# Antibody Fv variants against Acinetobacter DOPA 4,5-dioxygenase

The target is a DOPA 4,5-dioxygenase from Acinetobacter, possibly a single domain of it. The site is a largely helical surface, bordered by loops and a strand.

Target sequence: MDHRPDKLFLIYHLHFFFDLEETEYVHKIHEKVTNQISHLAKIFPLLLRPAGPLPKPMFMLEFSKDVMSEIILFFKQYEENYSILIHPELANEVLAHTDHSIWMGKRIPLRLEYLT

Starting Fv: VH: EVQLLESGGGLVQPGGSLRLSCAASGFTLSNYTMSWVRQAPGKGLEWVSSILDILGYTYYADSVKGRFTISRDNSKNTLYLQMNSLRAEDTAVYYCAREQQPPGTNVRYMGVWGQGTTVTVSS VL: QAVLTQPASLSASPGASASLTCTLRSGIDVELSTIYWYQQKPGSPPQYLLRYSTDSNKQQGSGVPSRFSGSKDASANAGILLISGLQSEDEADYYCMILHRGLPVFGGGTKLTVL

A model of the two together, with the target as the first chain:
């Protein structure tokens, strides 16, 4: 038995990817996210460079599975123009970013080699 | 050809129930976010409910929460709206709508509409 | 307080332009909203026309003539649908829509009459 099986279903991360040219507009989006859903999620600052498996600038949310439907609904308004990755917090990070992940908008290649 | 065909409308007394159906053809219904939008006689459009392509999550307007249930049957490629505890203000034409999905994105505009089915709630 | 407000009716002459407004409730910033527009003719379902967020982030619906365009008036907190070169077939009801907290919300609609 996986020693953390209930973690597959408890905590999720969302990564909102963007291009550097959009940074000022994305700051406004991030403000809207903070104002409207900070009661549902922990919201992290913009990171303007790649980090580990994350190939582009992004900001991140951390949230409970219990609010997944509200988080997905809120971010559906952005999926036309932005790539958004949702994945569980798992010990097997490759599986978390692949088989157990959800993409909204255009899927982008991750740097999965940073997860081994 | 992409088509949506609603059925199941009719006359019903207050407190009654109806199930609306929306048969989809030309596409796989579970790959798209599907919505019900209604229009009372002489009035504007009102969003009622959606079921997402993502994980099948469902959402409802406050006016129908607890009374209406959106669902789909993928083997029949059909969307449903189960309507319970109907009220006179639920009288409307009910449209089934599909969100347009351009290449590489999912978008939140209703690009494909059925012709509607009429629900009349009258005592 | 309604989320979106549209004038109930608007009249304009053939060949002229019509400017249809969609005013967002105080507390909802039009600059951060994408405004979707639908046309509905009598006896028919609505049809998607276009959406507008910014000049670089907009989309015309398939088959929708270029004389239909979207914009915003930030000082009025409003989305705008502009119809230029009005034709008799443009006589219809026009609805705006936004995603408010992720959910679709329609305006009350404007009946456009072409006289």
């Amino acid at each position: 038995m996986d020693h953390r099986p209930d973690k597959l279903f408890l905590i999720y991360h969302l990564h909102f990817f963007f291009d550097l040219e959009e940074t000022e507009y994305v700051h406004k989006i991030h403000e809207k996210v903070t104002n409207q859903i900070s009661h549902l999620a922990k919201i992290f600052p913009l990171l303007l460079r790649p980090a580990g498996p994350l190939p582009k600038p992004m900001f991140m949310l951390e949230f409970s599975k219990d609010v997944m439907s509200e988080i997905i609904l809120f971010f559906k308004q952005y999926e036309e123009n932005y790539s958004i990755l949702i994945h569980p917090e798992l010990a097997n990070e490759v599986l978390a970013h692949t088989d157990h992940s959800i993409w909204m908008g255009k899927r982008i290649p991750l740097r999965l080699e940073y997860l081994t | 050809e992409v088509q949506l065909l609603e059925s199941g409308g009719g006359l019903v007394q207050p407190g009654g129930s109806l199930r609306l159906s929306c048969a989809a053809s030309g596409f796989t219904l579970s790959n798209y976010t599907m919505s019900w939008v209604r229009q009372a006689p002489g009035k504007g459009l009102e969003w009622v409910s959606s079921i997402l392509d993502i994980l099948g999550y469902t959402y409802y307007a406050d006016s129908v929460k607890g009374r209406f249930t959106i669902s789909r049957d993928n083997s029949k490629n059909t969307l449903y709206l189960q309507m319970n505890s109907l009220r006179a203000e639920d009288t409307a034409v009910y449209y089934c709508a599909r969100e347009q999905q351009p290449p590489g994105t999912n978008v939140r505009y209703m690009g494909v509409w059925g012709q509607g089915t009429t629900v009349t709630v009258s005592s | 307080q309604a989320v979106l407000t549209q004038p109930a009716s608007l009249s304009a002459s053939p060949g002229a332009s019509a400017s249809l407004t969609c005013t967002l409730r105080s507390g909802i910033d039009v600059e951060l909203s994408t405004i979707y527009w639908y046309q509905q003719k009598p006896g028919s379902p609505p049809q998607y026309l276009l959406r507008y967020s910014t000049d670089s982030n907009k989309q015309q619906g398939s088959g929708v003539p270029s004389r239909f365009s979207g914009s915003k008036d930030a000082s009025a907190n409003a989305g705008i649908l502009l119809i230029s070169g009005l034709q008799s077939e443009d006589e219809a009801d026009y609805y705006c829509m936004i995603l408010h907290r992720g959910l679709p919300v329609f305006g009350g609609g404007t009946k456009l009459t072409v006289l």

A computational model predicts each interface and judges each change in binding, so neither structures nor outcomes are measured. Antibody residues are labelled HC (heavy chain) or LC (light chain) and numbered sequentially along each chain.

At the start, CDR-H2 covers target M68, I72, L73, I102 and M104, while CDR-H3 lies by target K76 and E79. The LC reaches target K28, L73, Q77, E80 and N81. Each mutant is compared with the baseline, the best design up to that point.

1. HC N106D in CDR-H3 with LC S53G in CDR-L2 is predicted to be strongly deleterious. In the baseline, HC N106 rests against target E79 and LC S53 grazes target Y25. The mutant cannot be placed reliably on the target. An aspartate beside target E79 may be repelled, and glycine may loosen its loop, but the two effects cannot be separated. The starting design remains the baseline.

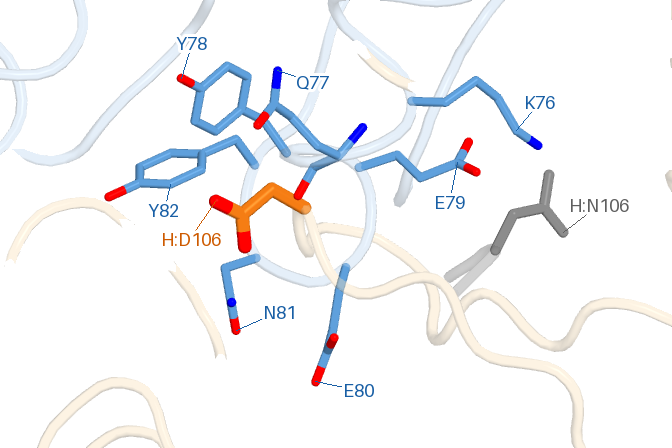
HC N106D overlaid on the baseline pose near target E79 and E80, with the old side chain gray, the new one orange and target residues blue. Only one of the repeated predictions is pictured each time, with dashes for its possible hydrogen bonds; the description keeps to bonds found in a majority of the models.

2. LC T34S in CDR-L1 is predicted to be strongly beneficial and becomes the baseline. The threonine has no lasting contact, whereas the serine hydrogen-bonds to target E80. Losing the methyl group plausibly frees the hydroxyl to face the carboxylate. Elsewhere, HC E99 gains a salt bridge to target K76, and HC N106 a hydrogen bond to the backbone of target K106.

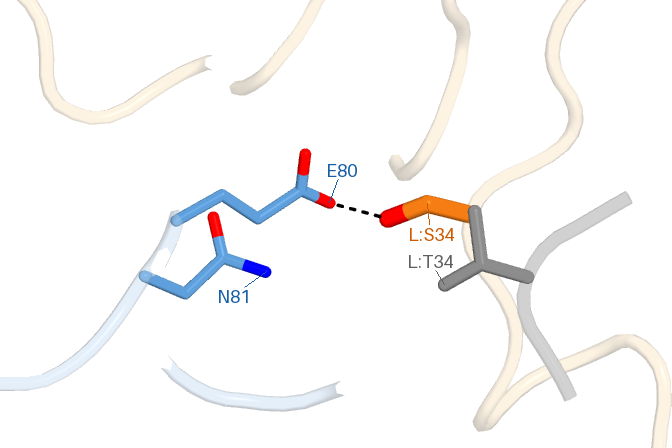
LC T34S with target E80 and N81.

3. For HC T33D in CDR-H1, the prediction is strongly deleterious, and the baseline stands. Where threonine makes no consistent contact, aspartate forms a salt bridge with target K76 but also sits near the negative charge of target E79. HC I54 shifts from target M104 to I102. Repulsion and the cost of stripping water from a carboxylate may outweigh the new ion pair.

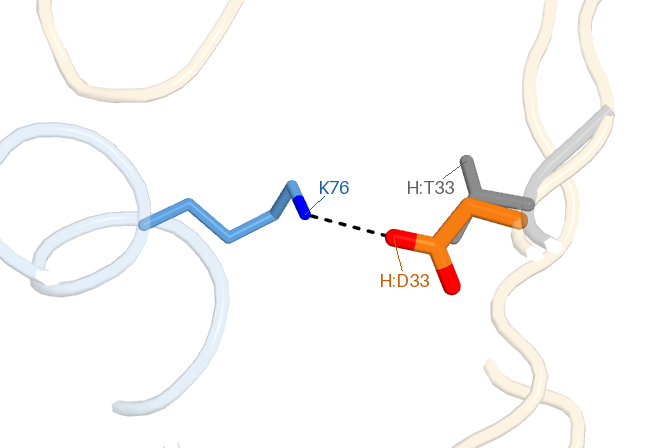
HC T33D with target K76.

4. Combining HC T33D with HC D53R in CDR-H2 is predicted to be beneficial, and both are carried forward. Neither original residue holds a steady contact in this baseline, although HC D53 pairs with target K76 in the starting design. HC D33 again bridges to target K76 close to E79, and HC R53 now bridges to target E79 close to K76. HC I54 adds contact with target I102. The arginine is the only difference from mutant 3, which suggests that this adjacent base and acid are best met by a complementary pair of charges.

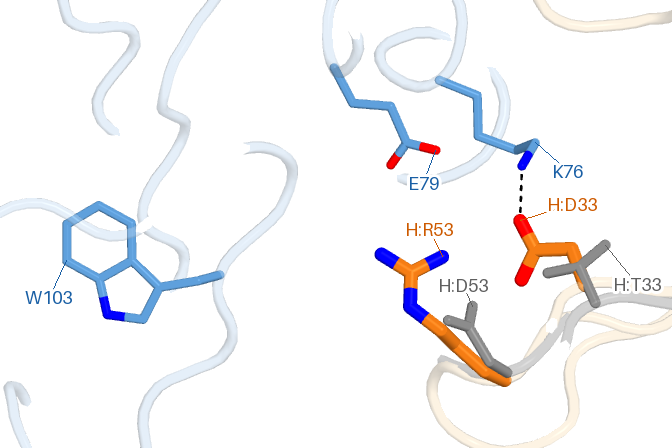
HC T33D and HC D53R with target K76, E79 and W103.

5. HC E99D and HC Y109Q, both in CDR-H3, are together predicted to be beneficial and join the baseline. HC E99 lies near the like charge of target E79, while the shorter aspartate only brushes target K76. HC Y109 has no stable contact, and the glutamine just reaches target K76 and E80. HC V107 and LC Y36 now pack against target E80, and LC N57 against target N81, although LC S34 loses its hydrogen bond. Less repulsion and less bulk may let these neighbours settle closer, but neither substitution can be credited alone.

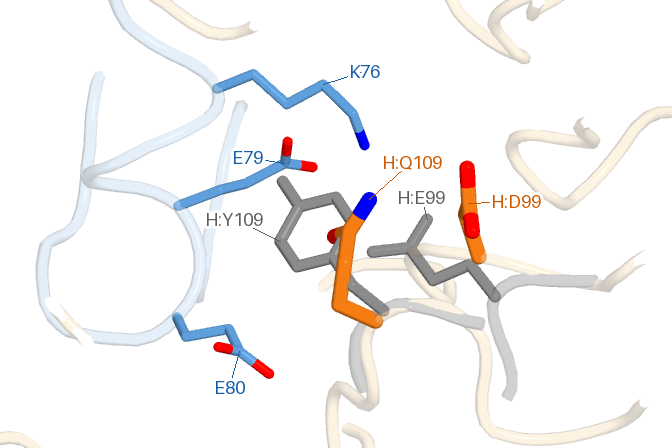
HC E99D and HC Y109Q with target K76, E79 and E80.

6. HC Q100E in CDR-H3 with LC R101G in CDR-L3 is predicted to be neutral and is not kept. The glutamate gives up the glutamine's packing on target E79. The glycine trades the arginine's contact with target Q36 for glancing ones with L73, F74 and Q77. New packing by HC N106 and V107 around target E79 and E80 may offset these changes, the loss of the LC R51 salt bridge to E80 and the approach of HC D99 to E79.

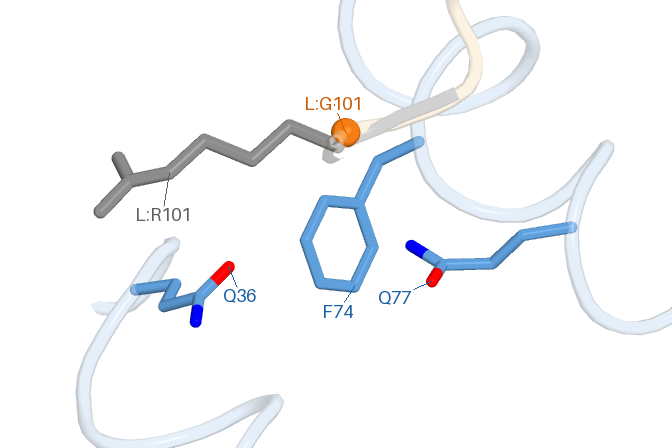
LC R101G with target Q36, F74 and Q77.

7. LC R51E in the framework plus LC S53D in CDR-L2 has a strongly deleterious predicted effect, and both are dropped. LC R51 lies against target E80 and forms a salt bridge with it, while LC S53 skims target N81. No dependable binding mode emerges for the mutant. The likely cause is that acidic side chains now face a glutamate stripped of its positive partner.

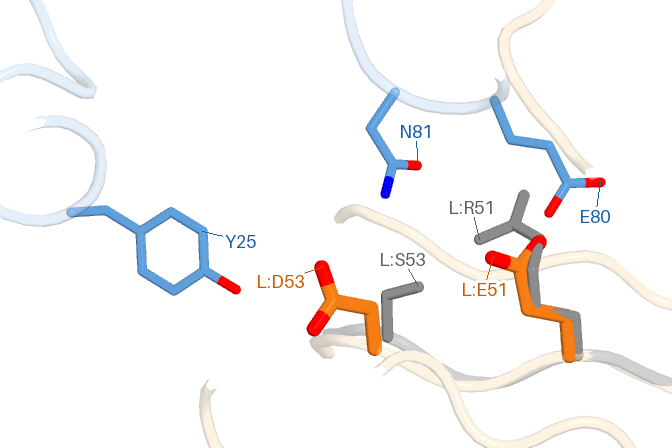
LC R51E and LC S53D overlaid on the baseline pose, with target Y25, E80 and N81.

8. HC D99W in CDR-H3 with LC L32I in CDR-L1 is predicted to be deleterious, leaving the baseline unchanged. Tryptophan loses the aspartate's light touch on target K76 and finds no steady partner. Isoleucine packs against target Y25 and K28, as leucine does. HC N106 gains contacts with target E80 and K106, but the HC R53 salt bridge disappears, as does packing by HC I54 on target M104 and HC V107 on target E80. The bulky indole may be displacing nearby loops.

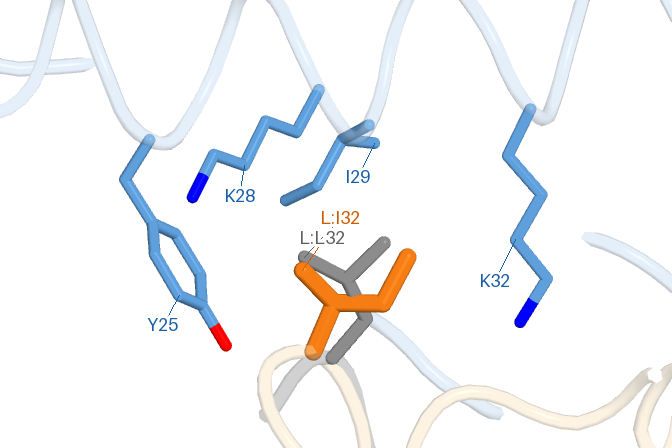
LC L32I with target Y25, K28, I29 and K32.

9. HC V107L in CDR-H3 and LC L99I in CDR-L3 are jointly predicted to be strongly deleterious and are set aside. HC L107 keeps the valine's contact with target E80 and adds E79. LC I99 keeps the leucine's contact with target Q77 but loses K76. HC I54 also leaves target M104, and LC R101 leaves target Q36. Altered length and branching may disturb the fit, though these modest changes do not fully explain so large an effect.

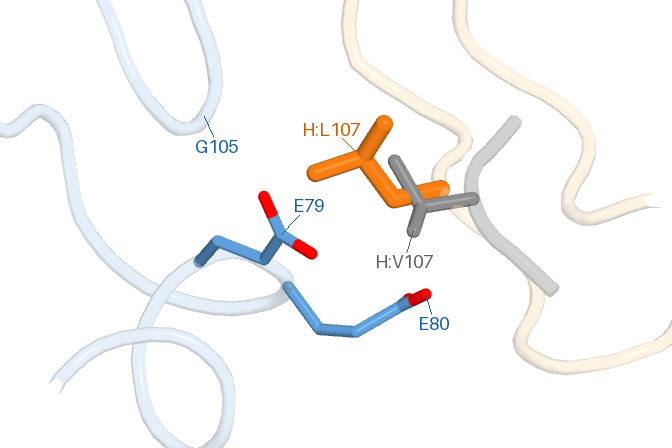
HC V107L with target E79, E80 and G105.

10. For LC Y36N in CDR-L1 with LC G102F in CDR-L3, the predicted effect is strongly deleterious, so neither is retained. LC Y36 both packs against and hydrogen-bonds to target E80, and LC G102 lies just within reach of target L73, F74, K76 and Q77. The mutant's position on the target is uncertain. Asparagine is probably too short to replace the tyrosine, and a phenyl ring may not fit where glycine approaches the helix.

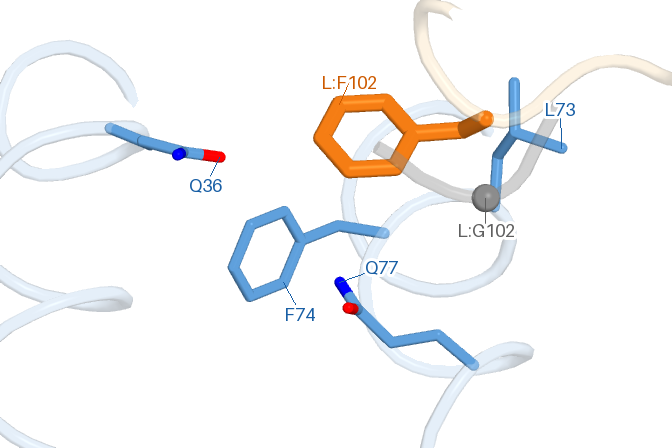
LC G102F with target Q36, L73, F74 and Q77.

11. HC P103Y in CDR-H3 with LC S53N in CDR-L2 comes out neutral in the prediction and is not adopted. The proline grazes target G105, and the tyrosine only grazes G105 and K106. The asparagine replaces the serine's faint contact with target N81 with a hydrogen bond to target Y25. Both positions seem peripheral, where a new hydrogen bond may do little more than replace one to water.

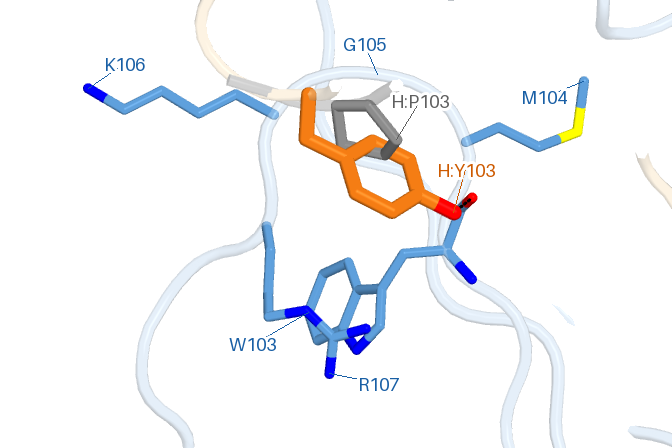
HC P103Y with target residues W103 to R107.

12. HC Y57N in CDR-H2 with LC L99T in CDR-L3 is predicted to be strongly deleterious, and the baseline holds. The tyrosine lies across target M68, S69 and I72, whereas asparagine scarcely reaches S69 and I72. The threonine retains the leucine's contact with target Q77 but not K76. Packing by LC R51 on target E80 and LC R101 on target Q36 is also lost. Both substitutions remove nonpolar surface, and either could be responsible.

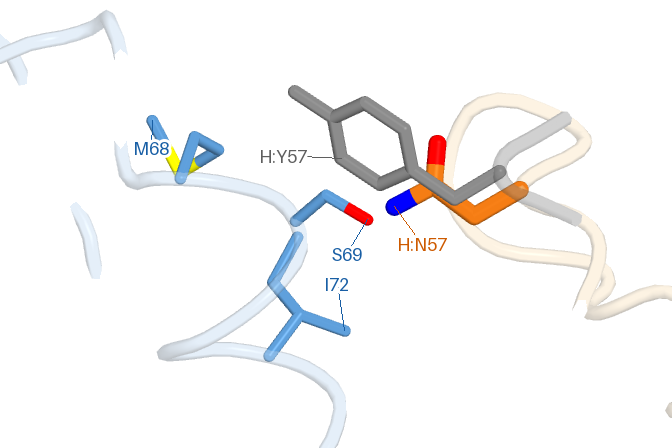
HC Y57N with target M68, S69 and I72.

13. Pairing LC R51G in the framework with LC N57F in CDR-L2 is predicted to be strongly deleterious, and the pair is discarded. The mutant has no convincing placement on the target. Glycine removes the side chain that packs and forms a salt bridge with target E80, and phenylalanine cannot supply the asparagine's hydrogen bond to target N81. Together with mutant 7, this suggests that the target loop prefers polar partners, including a positive charge.

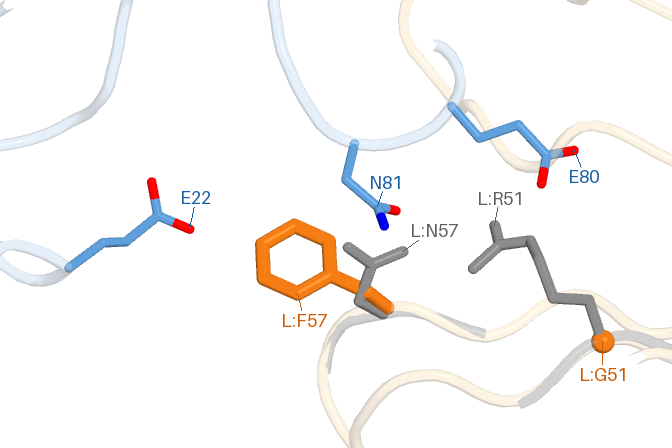
LC R51G and LC N57F overlaid on the baseline pose, with target E22, E80 and N81.

14. HC Y57F in CDR-H2 is predicted to be neutral, so tyrosine stays. Phenylalanine covers target M68, S69 and I72 just as tyrosine does, implying that the ring provides the contact and the hydroxyl is dispensable. The HC R53 salt bridge to target E79 and LC R51 packing on target E80 drop out at no evident cost, a caution against leaning on any single modelled contact.

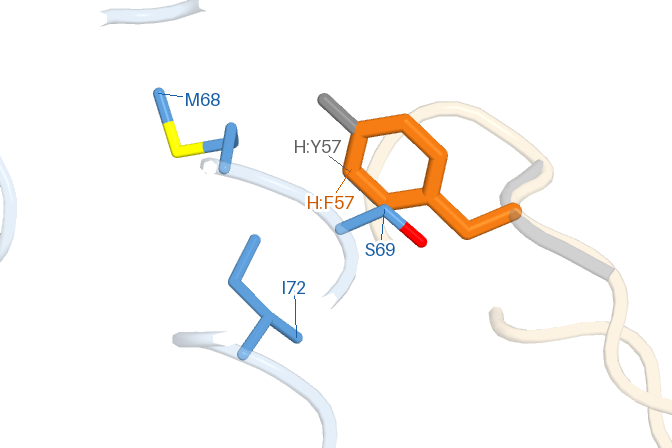
HC Y57F with target M68, S69 and I72.

15. With HC D33Q in CDR-H1 and LC L99D in CDR-L3, the prediction is strongly deleterious, and neither goes forward. In the baseline, HC D33 forms a salt bridge with target K76, and LC L99 packs against target K76 and Q77. The mutant yields no trustworthy complex. Glutamine removes the lysine's charged partner, while aspartate may bury a charge in a place suited to a hydrocarbon.

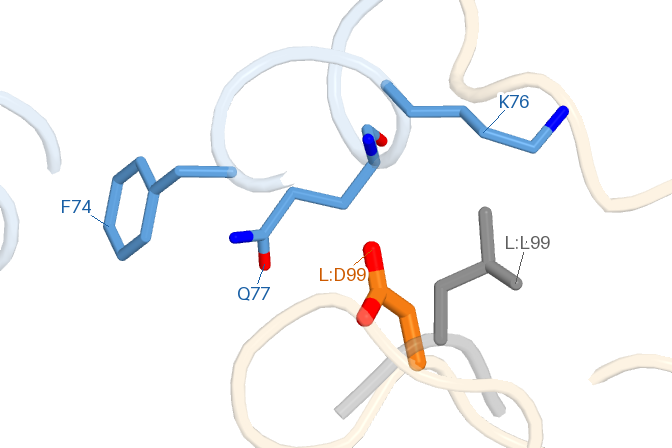
LC L99D overlaid on the baseline pose, with target F74, K76 and Q77.

16. LC L32N in CDR-L1 is predicted to be strongly deleterious, so leucine is kept. The leucine rests on target Y25 and K28, and with asparagine the Fv has no well-defined pose. Because the two side chains are similar in size, polarity is the likely problem: an amide is a poor match for an aromatic ring and the hydrocarbon stem of a lysine.

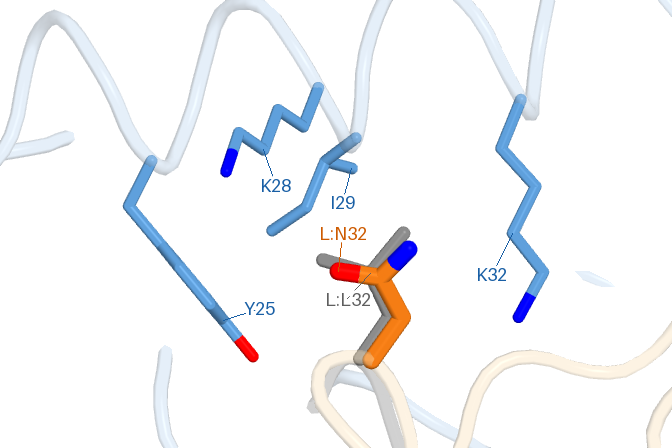
LC L32N overlaid on the baseline pose, with target Y25, K28, I29 and K32.

17. HC V107I in CDR-H3 is predicted to be neutral, and valine remains. Both residues pack against target E80, so the extra carbon appears tolerated but unused. This hints that LC L99I contributes to the loss in mutant 9, although leucine at HC 107 has a different shape and is never tested alone.

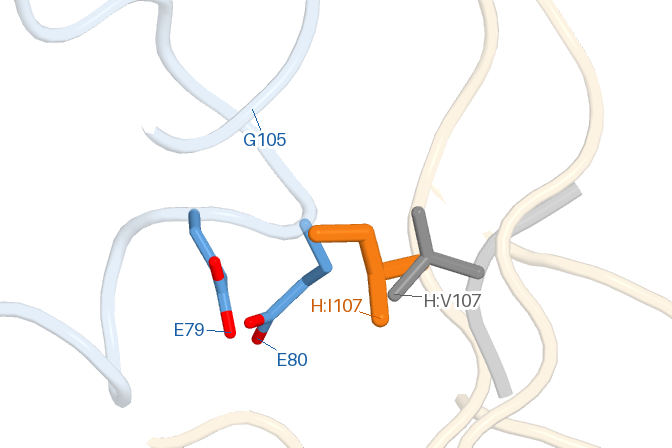
HC V107I with target E79, E80 and G105.

The best design overall is mutant 5, which carries HC T33D, D53R, E99D and Y109Q with LC T34S. Its predicted binding is far better than that of the starting Fv, and its interface is modelled with confidence.

Final Fv: VH: EVQLLESGGGLVQPGGSLRLSCAASGFTLSNYDMSWVRQAPGKGLEWVSSILRILGYTYYADSVKGRFTISRDNSKNTLYLQMNSLRAEDTAVYYCARDQQPPGTNVRQMGVWGQGTTVTVSS VL: QAVLTQPASLSASPGASASLTCTLRSGIDVELSSIYWYQQKPGSPPQYLLRYSTDSNKQQGSGVPSRFSGSKDASANAGILLISGLQSEDEADYYCMILHRGLPVFGGGTKLTVL

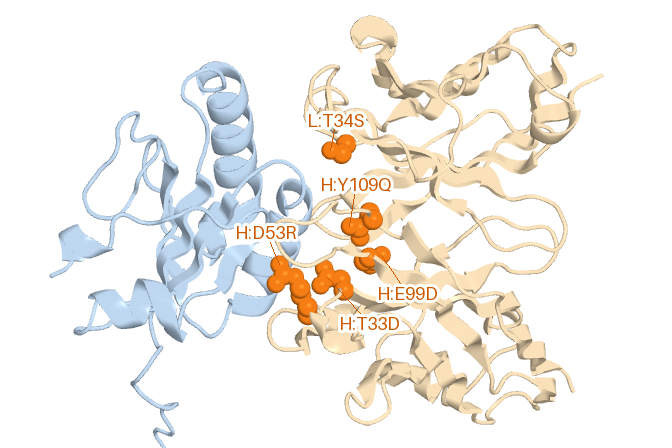
The final complex, with the target pale blue, the Fv pale orange and side chains that differ from the start as orange spheres.

The predictions favor a binder that treats target K76 and E79 as a pair, answering them with an acid at HC 33 and an arginine at HC 53. Nearby, they favor aspartate at HC 99 together with glutamine at HC 109. Target E80 is best surrounded by a positive LC R51, the ring and hydroxyl of LC Y36, and valine or isoleucine at HC 107. Serine is preferred to threonine at LC 34, and LC N57 offers an amide to target N81.

Around this polar centre, the predictions favor close nonpolar packing: LC L32 on target Y25 and K28, LC L99 on target K76 and Q77, and tyrosine or phenylalanine at HC 57 over target M68, S69 and I72. HC L52, I54, L55 and Y59 and LC L103 also line the interface, though no mutant tests them.

The clearest predicted liabilities are asparagine at LC 32 and an acid at HC 33 without the accompanying arginine. Paired substitutions also argue, less directly, against adding acids near target E79 to N81, removing the partners of target E80 and N81, replacing LC L99, and placing large aromatic residues at HC 99 or LC 102.